The target is a DUF3291 domain-containing protein from Paracoccaceae.

Target sequence: MFIAVIGGLRVRSALRAPEFFFLTMGSLVQARRAEGVLHASVFPATEGFFSLSVWDSPASMKRYAQSGAHKRAMIRSGRVAVVFPFHHFPCTAIPTQQAALQMWREREALKKTP

Starting antibody Fv (heavy chain H: and light chain L:, each numbered sequentially): VH: DVQLQESGPSLVKPSQTLSLTCSVTGDSVSKHKWSWIRKFPGNRLEYMGFVSSSGATFYNPSLKSRISITRDTSKNQYYLDLNSVTTEDTATYYCANLPLDYWGQGTLVTVSA VL: DIVLTQSPATLSVTPGNSVSLSCRASQSIMANLHWYQQKSHESPRLLIKYASFRESGIPSRFSGSGSGTDFTLSINSVETEDFGMYFCQQDNSAPQTFGGGTKLEIK

Co-folded model of the target and the binder:
């Protein structure tokens, strides 16, 4: 059983967009080298930019999430962008970016329900 | 210094299973993701799928359940099985690592009655 | 699936001249676009990764640019060993896909 992770962010200032683009691509390359990753990509949406990654196990996902490299990437992102909550879900195949985004949106909508 | 080499039959009959072997030297099949790609007559390339370091697989949905990618870490080899072939499966088949920076030489497989 | 459209299909050039090859994606793939060269009866060779990053050992006359949906491979002062097929490839959306190729041939 695989685990998909969907997260996103919005750049704080349009003047920072080129810098943010290069930082995002660097973080993507780093994630693609992590043990247990099956897929990693970034895509635009109306809320901002989203990342999708798929991991061969919860353990490999957690190992990357706790890594120093990931922590440094998160710190750099927070300086130039507002980082959205991450969501994860089980999968048996690599989900489409649209399906993962829809899942993220549904879970964010549930947070607004009393 | 990674090297990949495809091997297997050059002629397969329709409805049979096309089976190929990729022999890897200079790195371990148990590390990284290992891919199969094919090139049809007319230069159209199709990514077929990979097997990961944990044995997890990804298959192009265009191949549905006809494809199987497996490995033998003791022989440092990985394999392609494509079931129920037709003449439309005639192509040059390549093995490669992922992210596709090391490729084998390719092997032409003709599917013909 | 992401469709990559390469143009022109064939490009005839006299050695010493410069050329540009186009690859257009059916939707944004950010900078996840890679360029390959394939000479006759050889395997593909990675030239440019992530739209603009030249692979180690690739001559500086090769360069790539673009992001989103429009990408260009440029070859300054084409040499005789540069003739062959050129493919773009994306890995931002599964499955990975390739363009139809541009054949670079001697004029």
């Amino acid at each position: 059983m695989f685990i998909a992770v969907i997260g996103g962010l919005r750049v704080r200032s349009a003047l920072r967009a080129p810098e943010f683009f290069f930082l995002t691509m660097g973080s993507l390359v780093q994630a693609r080298r992590a043990e247990g990753v099956l897929h990693a990509s970034v895509f635009p949406a109306t809320e901002g930019f989203f990342s999708l990654s798929v991991w061969d196990s919860p353990a490999s996902m957690k190992r990357y999430a706790q890594s120093g490299a990931h922590k440094r990437a998160m710190i750099r992102s927070g300086r130039v962008a507002v980082v959205f909550p991450f969501h994860h879900f089980p999968c048996t195949a690599i989900p489409t970016q649209q399906a993962a985004l829809q899942m993220w949106r549904e879970r964010e909508a549930l947070k607004k329900t009393p | 210094d990674v090297q990949l080499q495809e091997s297997g039959p050059s002629l397969v009959k329709p409805s049979q299973t096309l089976s190929l072997t990729c022999s890897v030297t200079g790195d371990s099949v148990s590390k990284h993701k290992w891919s199969w790609i094919r090139k049809f007559p007319g230069n159209r390339l199709e990514y077929m799928g990979f097997v990961s370091s944990s044995g997890a697989t990804f298959y192009n949905p265009s191949l549905k359940s006809r494809i199987s990618i497996t490995r033998d870490t003791s022989k440092n080899q990985y394999y392609l099985d494509l079931n129920s072939v037709t003449t439309e499966d005639t192509a040059t088949y390549y093995c490669a690592n992922l992210p596709l920076d090391y490729w084998g030489q390719g092997t032409l497989v003709t599917v013909s009655a | 699936d992401i469709v990559l459209t390469q143009s022109p299909a064939t490009l005839s050039v006299t050695p010493g001249n410069s050329v540009s090859l186009s690859c257009r994606a059916s939707q944004s793939i950010m900078a996840n676009l890679h360029w390959y060269q394939q000479k006759s009866h050889e395997s593909p060779r990675l030239l440019i990764k992530y739209a603009s990053f030249r692979e180690s050992g690739i001559p500086s006359r090769f360069s790539g640019s673009g992001s989103g949906t429009d990408f260009t491979l440029s070859i300054n002062s084409v040499e005789t060993e540069d003739f062959g097929m050129y493919f773009c490839q994306q890995d931002n959306s599964a499955p990975q896909t390739f363009g139809g190729g541009t054949k670079l041939e001697i004029k």

Every structure and effect described here comes from computational prediction, not from measurement.

## Candidate 1: CDR-L1

Is the L:N32S variant predicted to bind worse than the starting design?

Result: No, better. Like the asparagine before it, L:Ser32 hydrogen-bonds to Arg32 on a target helix, and L:Asn92 now also rests against target Ser41. The shorter side chain may supply the same bond with less crowding. This design becomes the template.

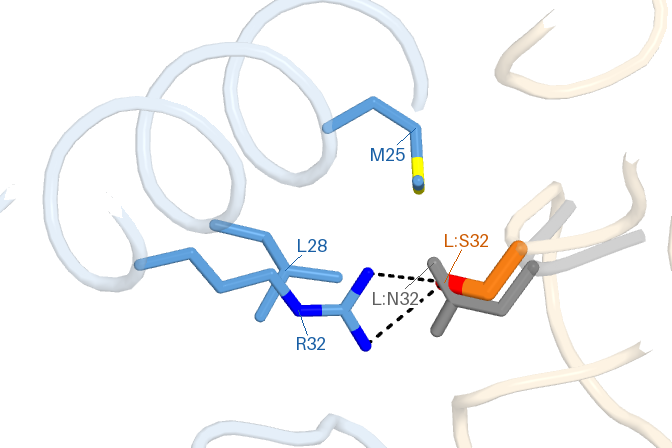
L:N32S near target Met25, Leu28 and Arg32, with the old side chain gray, the new one orange and target residues blue. Dashes in these pictures mark polar contacts in a single prediction; the text counts only contacts that most of the models share.

## Candidate 2: CDR-H3

Does H:D101E leave predicted binding better or worse than the template's?

Result: Neither; it looks about equal. Neither acid makes steady contact with the target, so the extra length apparently has nothing to reach. The template stands.

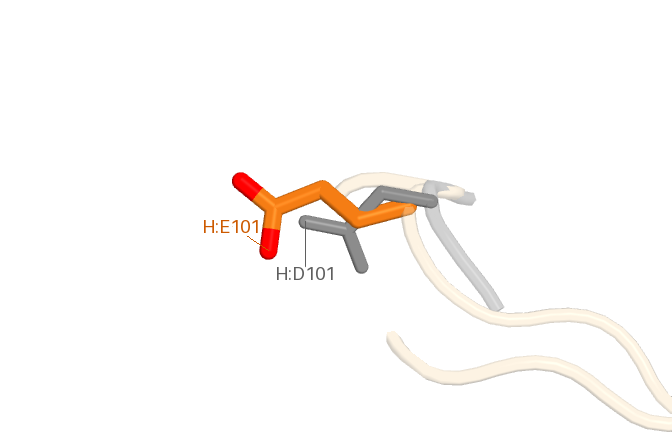
H:D101E, with no target residue close enough to draw.

## Candidate 3: CDR-L2

How would you characterise the impact of L:Y50V on the bound state?

Result: The modelled bound state is destabilised. L:Tyr50 lies against Met25 and Val29 on the target helix and hydrogen-bonds to Arg32. Valine only grazes the first two and has no hydroxyl for the third. A new bond from L:Asn92 to target Arg32 apparently cannot compensate, and tyrosine stays.

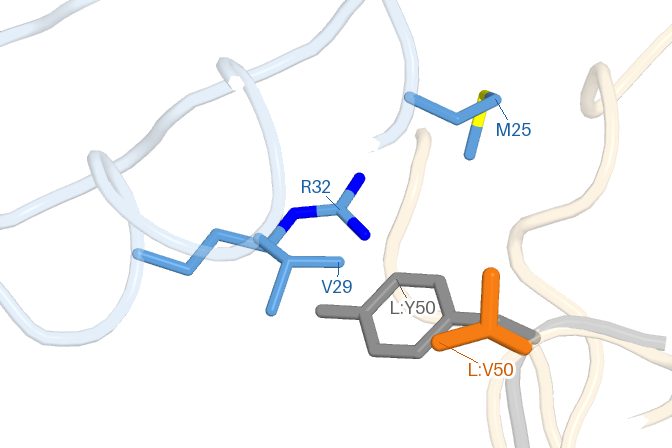
L:Y50V beside target Met25, Val29 and Arg32.

## Candidate 4: CDR-L3

Is L:A94H likely to make the binder stickier?

Result: No, predicted binding is about unchanged. Histidine leans on target Ile94, as alanine already does. H:Phe58 gains contact with target Phe2, Leu38 and Ala93, while H:Ala56 loses Leu38. The reshuffling brings no evident benefit, and alanine stays.

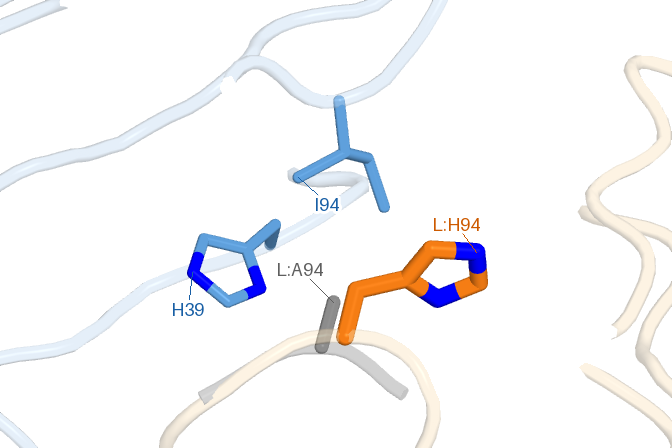
L:A94H near target His39 and Ile94.

## Candidate 5: CDR-L3

Is L:P95T a gain or a loss for binding, in your view?

Result: A predicted gain. Neither residue steadily touches the target. Elsewhere, L:Met30 picks up target Phe43, while L:Asn92 loses its packing and backbone hydrogen bond with target Ser41. These contacts do not clearly explain the gain; removing proline's rigid ring may let the loop settle differently. The template now carries L:N32S and L:P95T.

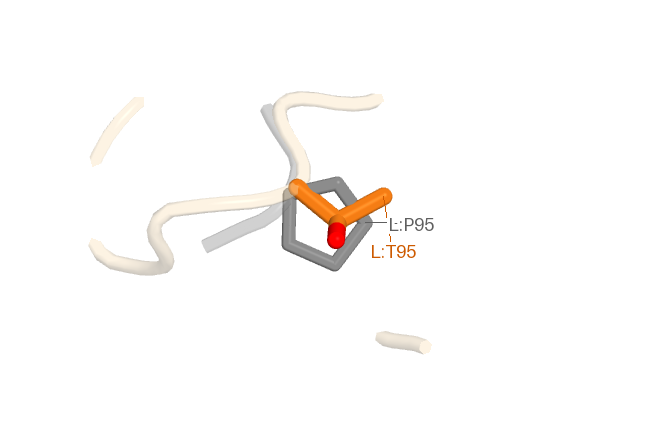
L:P95T, with no target residue close enough to draw.

## Candidate 6: CDR-L3

Does L:S93K render the binder less effective?

Result: No, it is predicted to be about equally effective. Serine only brushes target His39, whereas the longer lysine lies against target Gln97 without forming a hydrogen bond. L:Met30 trades target Phe43 for Phe21. The edit is not kept.

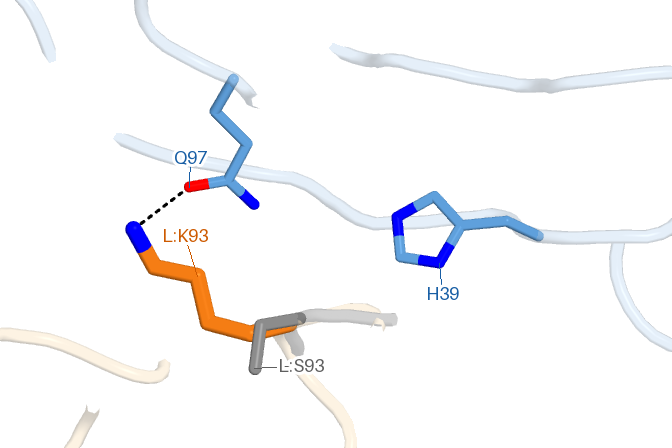
L:S93K near target His39 and Gln97.

## Candidate 7: CDR-L3

Is the L:S93N variant worse at binding than the template?

Result: No, it is predicted to be equivalent. Asparagine merely skims target His39 and Gln97. With serine, lysine and asparagine faring alike, this position seems to contribute little, and serine remains.

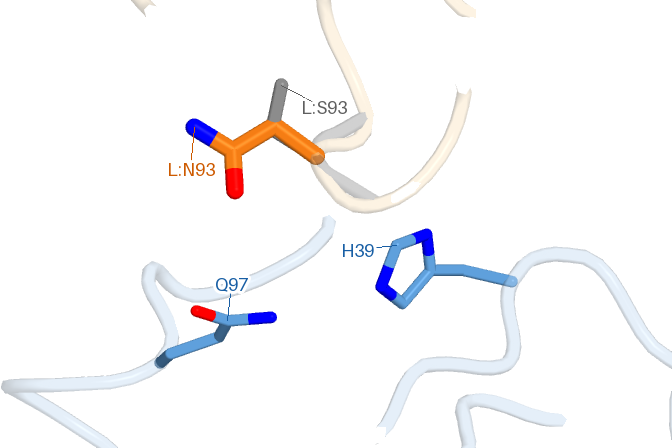
L:S93N near target His39 and Gln97.

## Candidate 8: CDR-L3

Does L:N92R leave binding better or worse?

Result: Worse, by prediction. L:Asn92 hydrogen-bonds to the backbone of Val42 on a target strand, and through its own backbone to target Gln97. Arginine keeps the latter bond, adds others to Ser41 and Gln97, and presses against Phe43 and Gln97. However, the Val42 bond disappears, as does the one between L:Ser32 and target Arg32, and H:Phe50 shifts from target Leu38 to Ile94. The lost bonds seem to outweigh the additions, so asparagine stays.

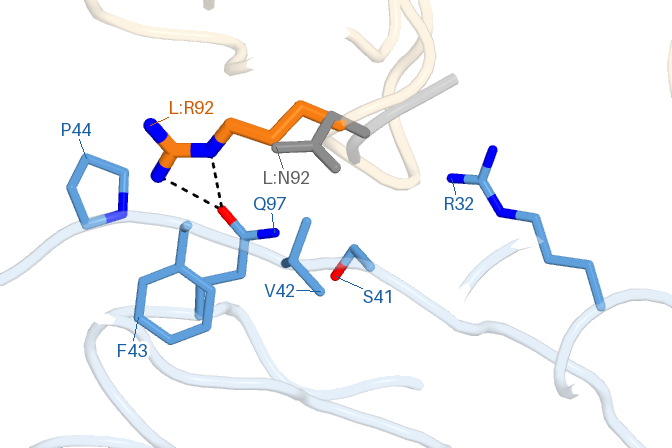
L:N92R among target Arg32, Ser41, Val42, Phe43, Pro44 and Gln97.

## Candidate 9: CDR-L3

What does L:N92K do to the bound state?

Result: It is predicted to destabilise it. Lysine also lies along target Phe43 and Gln97 and hydrogen-bonds to Gln97, while L:Met30 gains target Pro44. Again the bond to target Val42 is lost, along with L:Ser32's bond to target Arg32. A long cationic chain seems a poor substitute for a short amide, and the template stands.

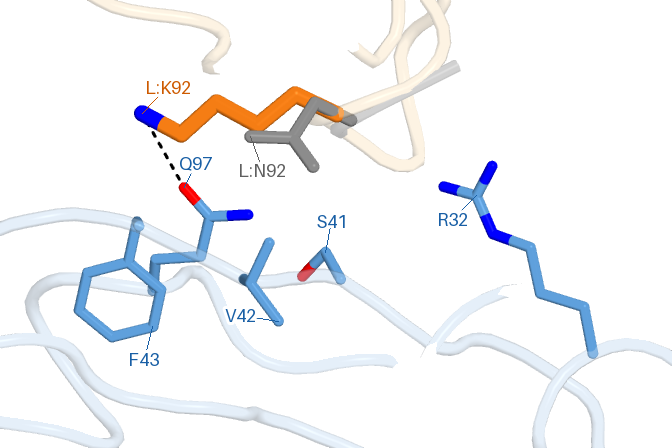
L:N92K among target Arg32, Ser41, Val42, Phe43 and Gln97.

## Candidate 10: CDR-L2

Is L:E55M likely to make the binder stickier?

Result: No, the prediction is about unchanged. Neither glutamate nor methionine has a steady target partner, which probably explains why removing the charge matters little. L:Met30 swaps target Phe43 for Phe21. Glutamate stays.

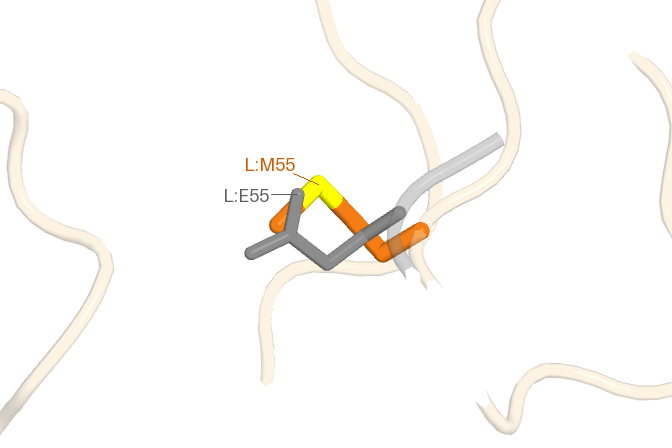
L:E55M, with no target residue close enough to draw.

## Candidate 11: CDR-L1

Would you call L:S28F a gain or a loss?

Result: Seemingly neither; the prediction is a wash. Phenylalanine keeps serine's contact with target Pro44 and adds Phe49. Meanwhile L:Met30 leaves target Phe43 and Phe49 for Phe21, Thr24 and Met25. The ring may simply take over surface that methionine already covered, and it is not kept.

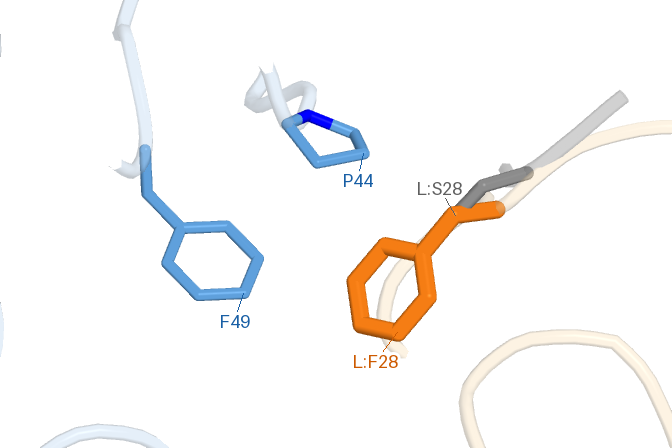
L:S28F beside target Pro44 and Phe49.

## Candidate 12: CDR-H2

Does H:F50Y render the binder less effective?

Result: No, about equally effective in the prediction. Phenylalanine rests on target Leu38; tyrosine, with its hydroxyl, bonds to that residue's backbone instead, while H:Lys33 takes up packing against it. The exchange appears even, so phenylalanine remains.

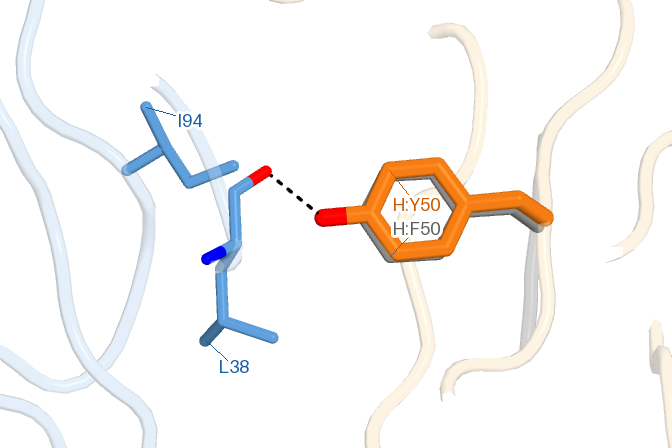
H:F50Y near target Leu38 and Ile94.

## Candidate 13: CDR-L3

Is the L:N92F variant worse at binding than the template?

Result: Yes, it is predicted to be worse. The ring meets target Phe43 and Gln97, and the backbone bond to Gln97 survives, but the Val42 bond is gone. L:Ser32 loses target Arg32, L:Ser28 loses Pro44, and L:Met30 loses Phe43. Aromatic packing apparently cannot replace the polar contacts, so asparagine stays.

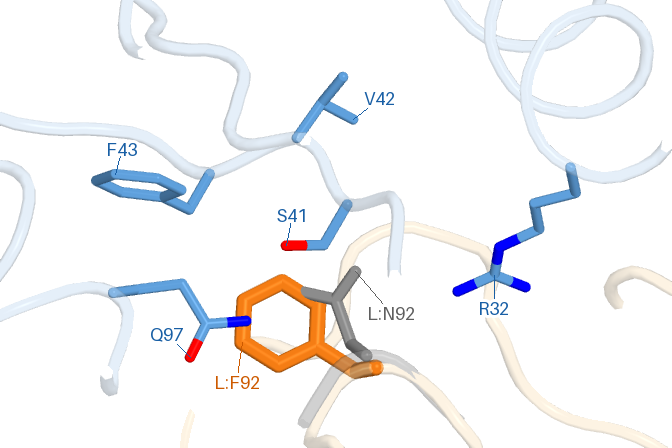
L:N92F among target Arg32, Ser41, Val42, Phe43 and Gln97.

## Candidate 14: CDR-H2

Does H:F58A leave binding better or worse?

Result: Neither; predicted binding is about equal. Alanine hardly reaches target Ile94, which the ring covers. H:Lys33 gains packing with target Val37 and L:Asn92 with Ser41, while L:Met30 trades Phe43 for Phe21. The ring's contact seems dispensable or readily offset, but the template stands.

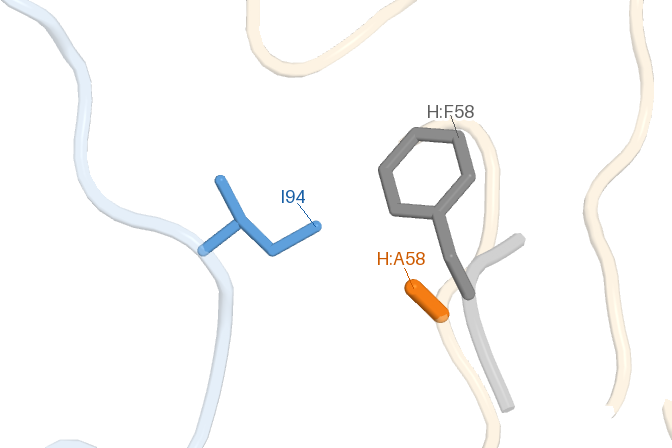
H:F58A near target Ile94.

## Candidate 15: CDR-L1

How does L:I29V affect the bound state?

Result: The modelled bound state is essentially unaltered. Neither side chain steadily contacts the target, and the loop appears to tolerate losing one carbon. Isoleucine stays.

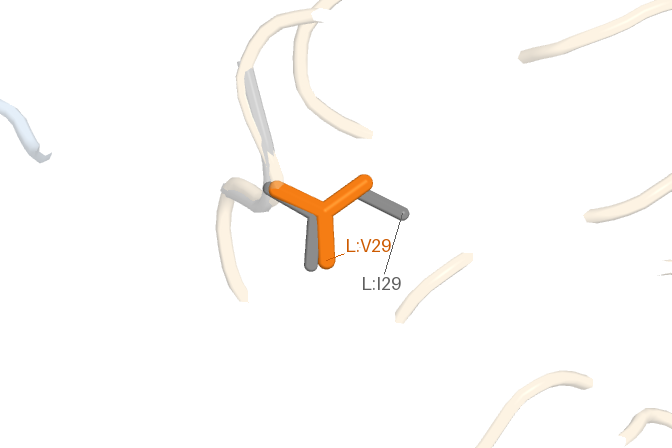
L:I29V, with no target residue close enough to draw.

## Candidate 16: CDR-L3

Is L:N92L likely to make the binder stickier?

Result: No, it is predicted to be less sticky. Leucine resembles asparagine in size but lacks its amide, keeping only the backbone bond to target Gln97. L:Ser32 again loses target Arg32, and L:Tyr50 loses Met25, though L:Met30 gains Pro44. Bulk alone therefore seems unlikely to explain the losses at this position. Asparagine stays.

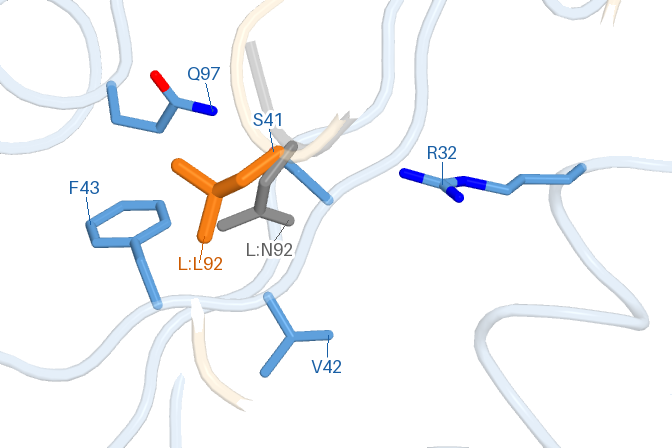
L:N92L among target Arg32, Ser41, Val42, Phe43 and Gln97.

## Candidate 17: CDR-H2

Is H:S54H a gain or a loss for binding?

Result: A predicted wash. Serine hydrogen-bonds to Asp56 in a target loop. Histidine bonds to and nestles against both Asp56 and Glu35, and L:Asn92 gains packing with target Ser41. The added contacts do not account for the level outcome, though the cost of stripping water from acidic groups may offset them. Serine remains.

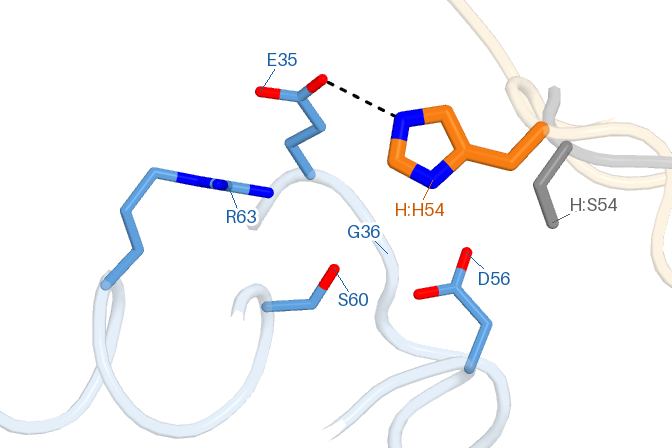
H:S54H near target Glu35, Gly36, Asp56, Ser60 and Arg63.

## What this target wants

The best design carries L:N32S and L:P95T and is predicted to bind better than the start, with a confidently modelled interface.

Final sequence: VH: DVQLQESGPSLVKPSQTLSLTCSVTGDSVSKHKWSWIRKFPGNRLEYMGFVSSSGATFYNPSLKSRISITRDTSKNQYYLDLNSVTTEDTATYYCANLPLDYWGQGTLVTVSA VL: DIVLTQSPATLSVTPGNSVSLSCRASQSIMASLHWYQQKSHESPRLLIKYASFRESGIPSRFSGSGSGTDFTLSINSVETEDFGMYFCQQDNSATQTFGGGTKLEIK

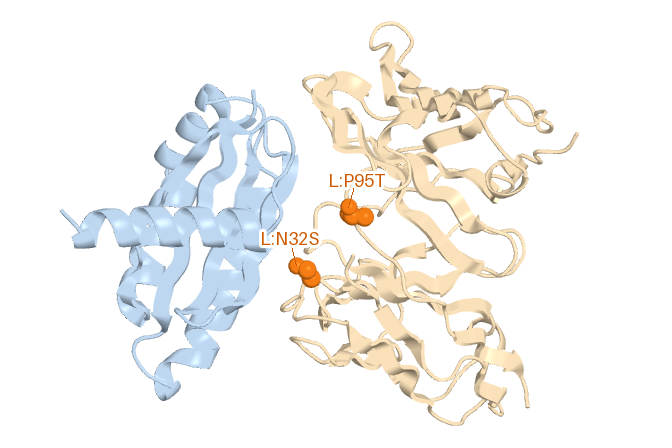
The final complex, with the target pale blue, the binder pale orange and the changed side chains as orange spheres.

The predictions favor a polar network around target Arg32: a small hydroxyl at L:Ser32, a salt bridge from L:Asp91 (never edited), and L:Tyr50, which also covers target Met25 and Val29. They favor the short amide of L:Asn92 facing the backbone of target Val42, and threonine over proline at L:95, probably for indirect reasons.

L:Met30 and L:Ala31 supply nonpolar contact with the target's phenylalanine-rich surface, and H:Lys33 bonds to the backbone of target Val37, though none of these is tested. The CDR-H2 contacts with target Leu38, Asp56 and Ile94 tolerate the edits tried, as do L:28, L:93 and L:94, but added bulk brings no predicted gain.

The predictions argue against shrinking L:Tyr50 to valine and against cationic or hydrophobic replacements for L:Asn92, each of which costs the hydrogen bonds to target Val42 and from L:Ser32 to target Arg32. Preserving those bonds appears to matter more than adding contacts.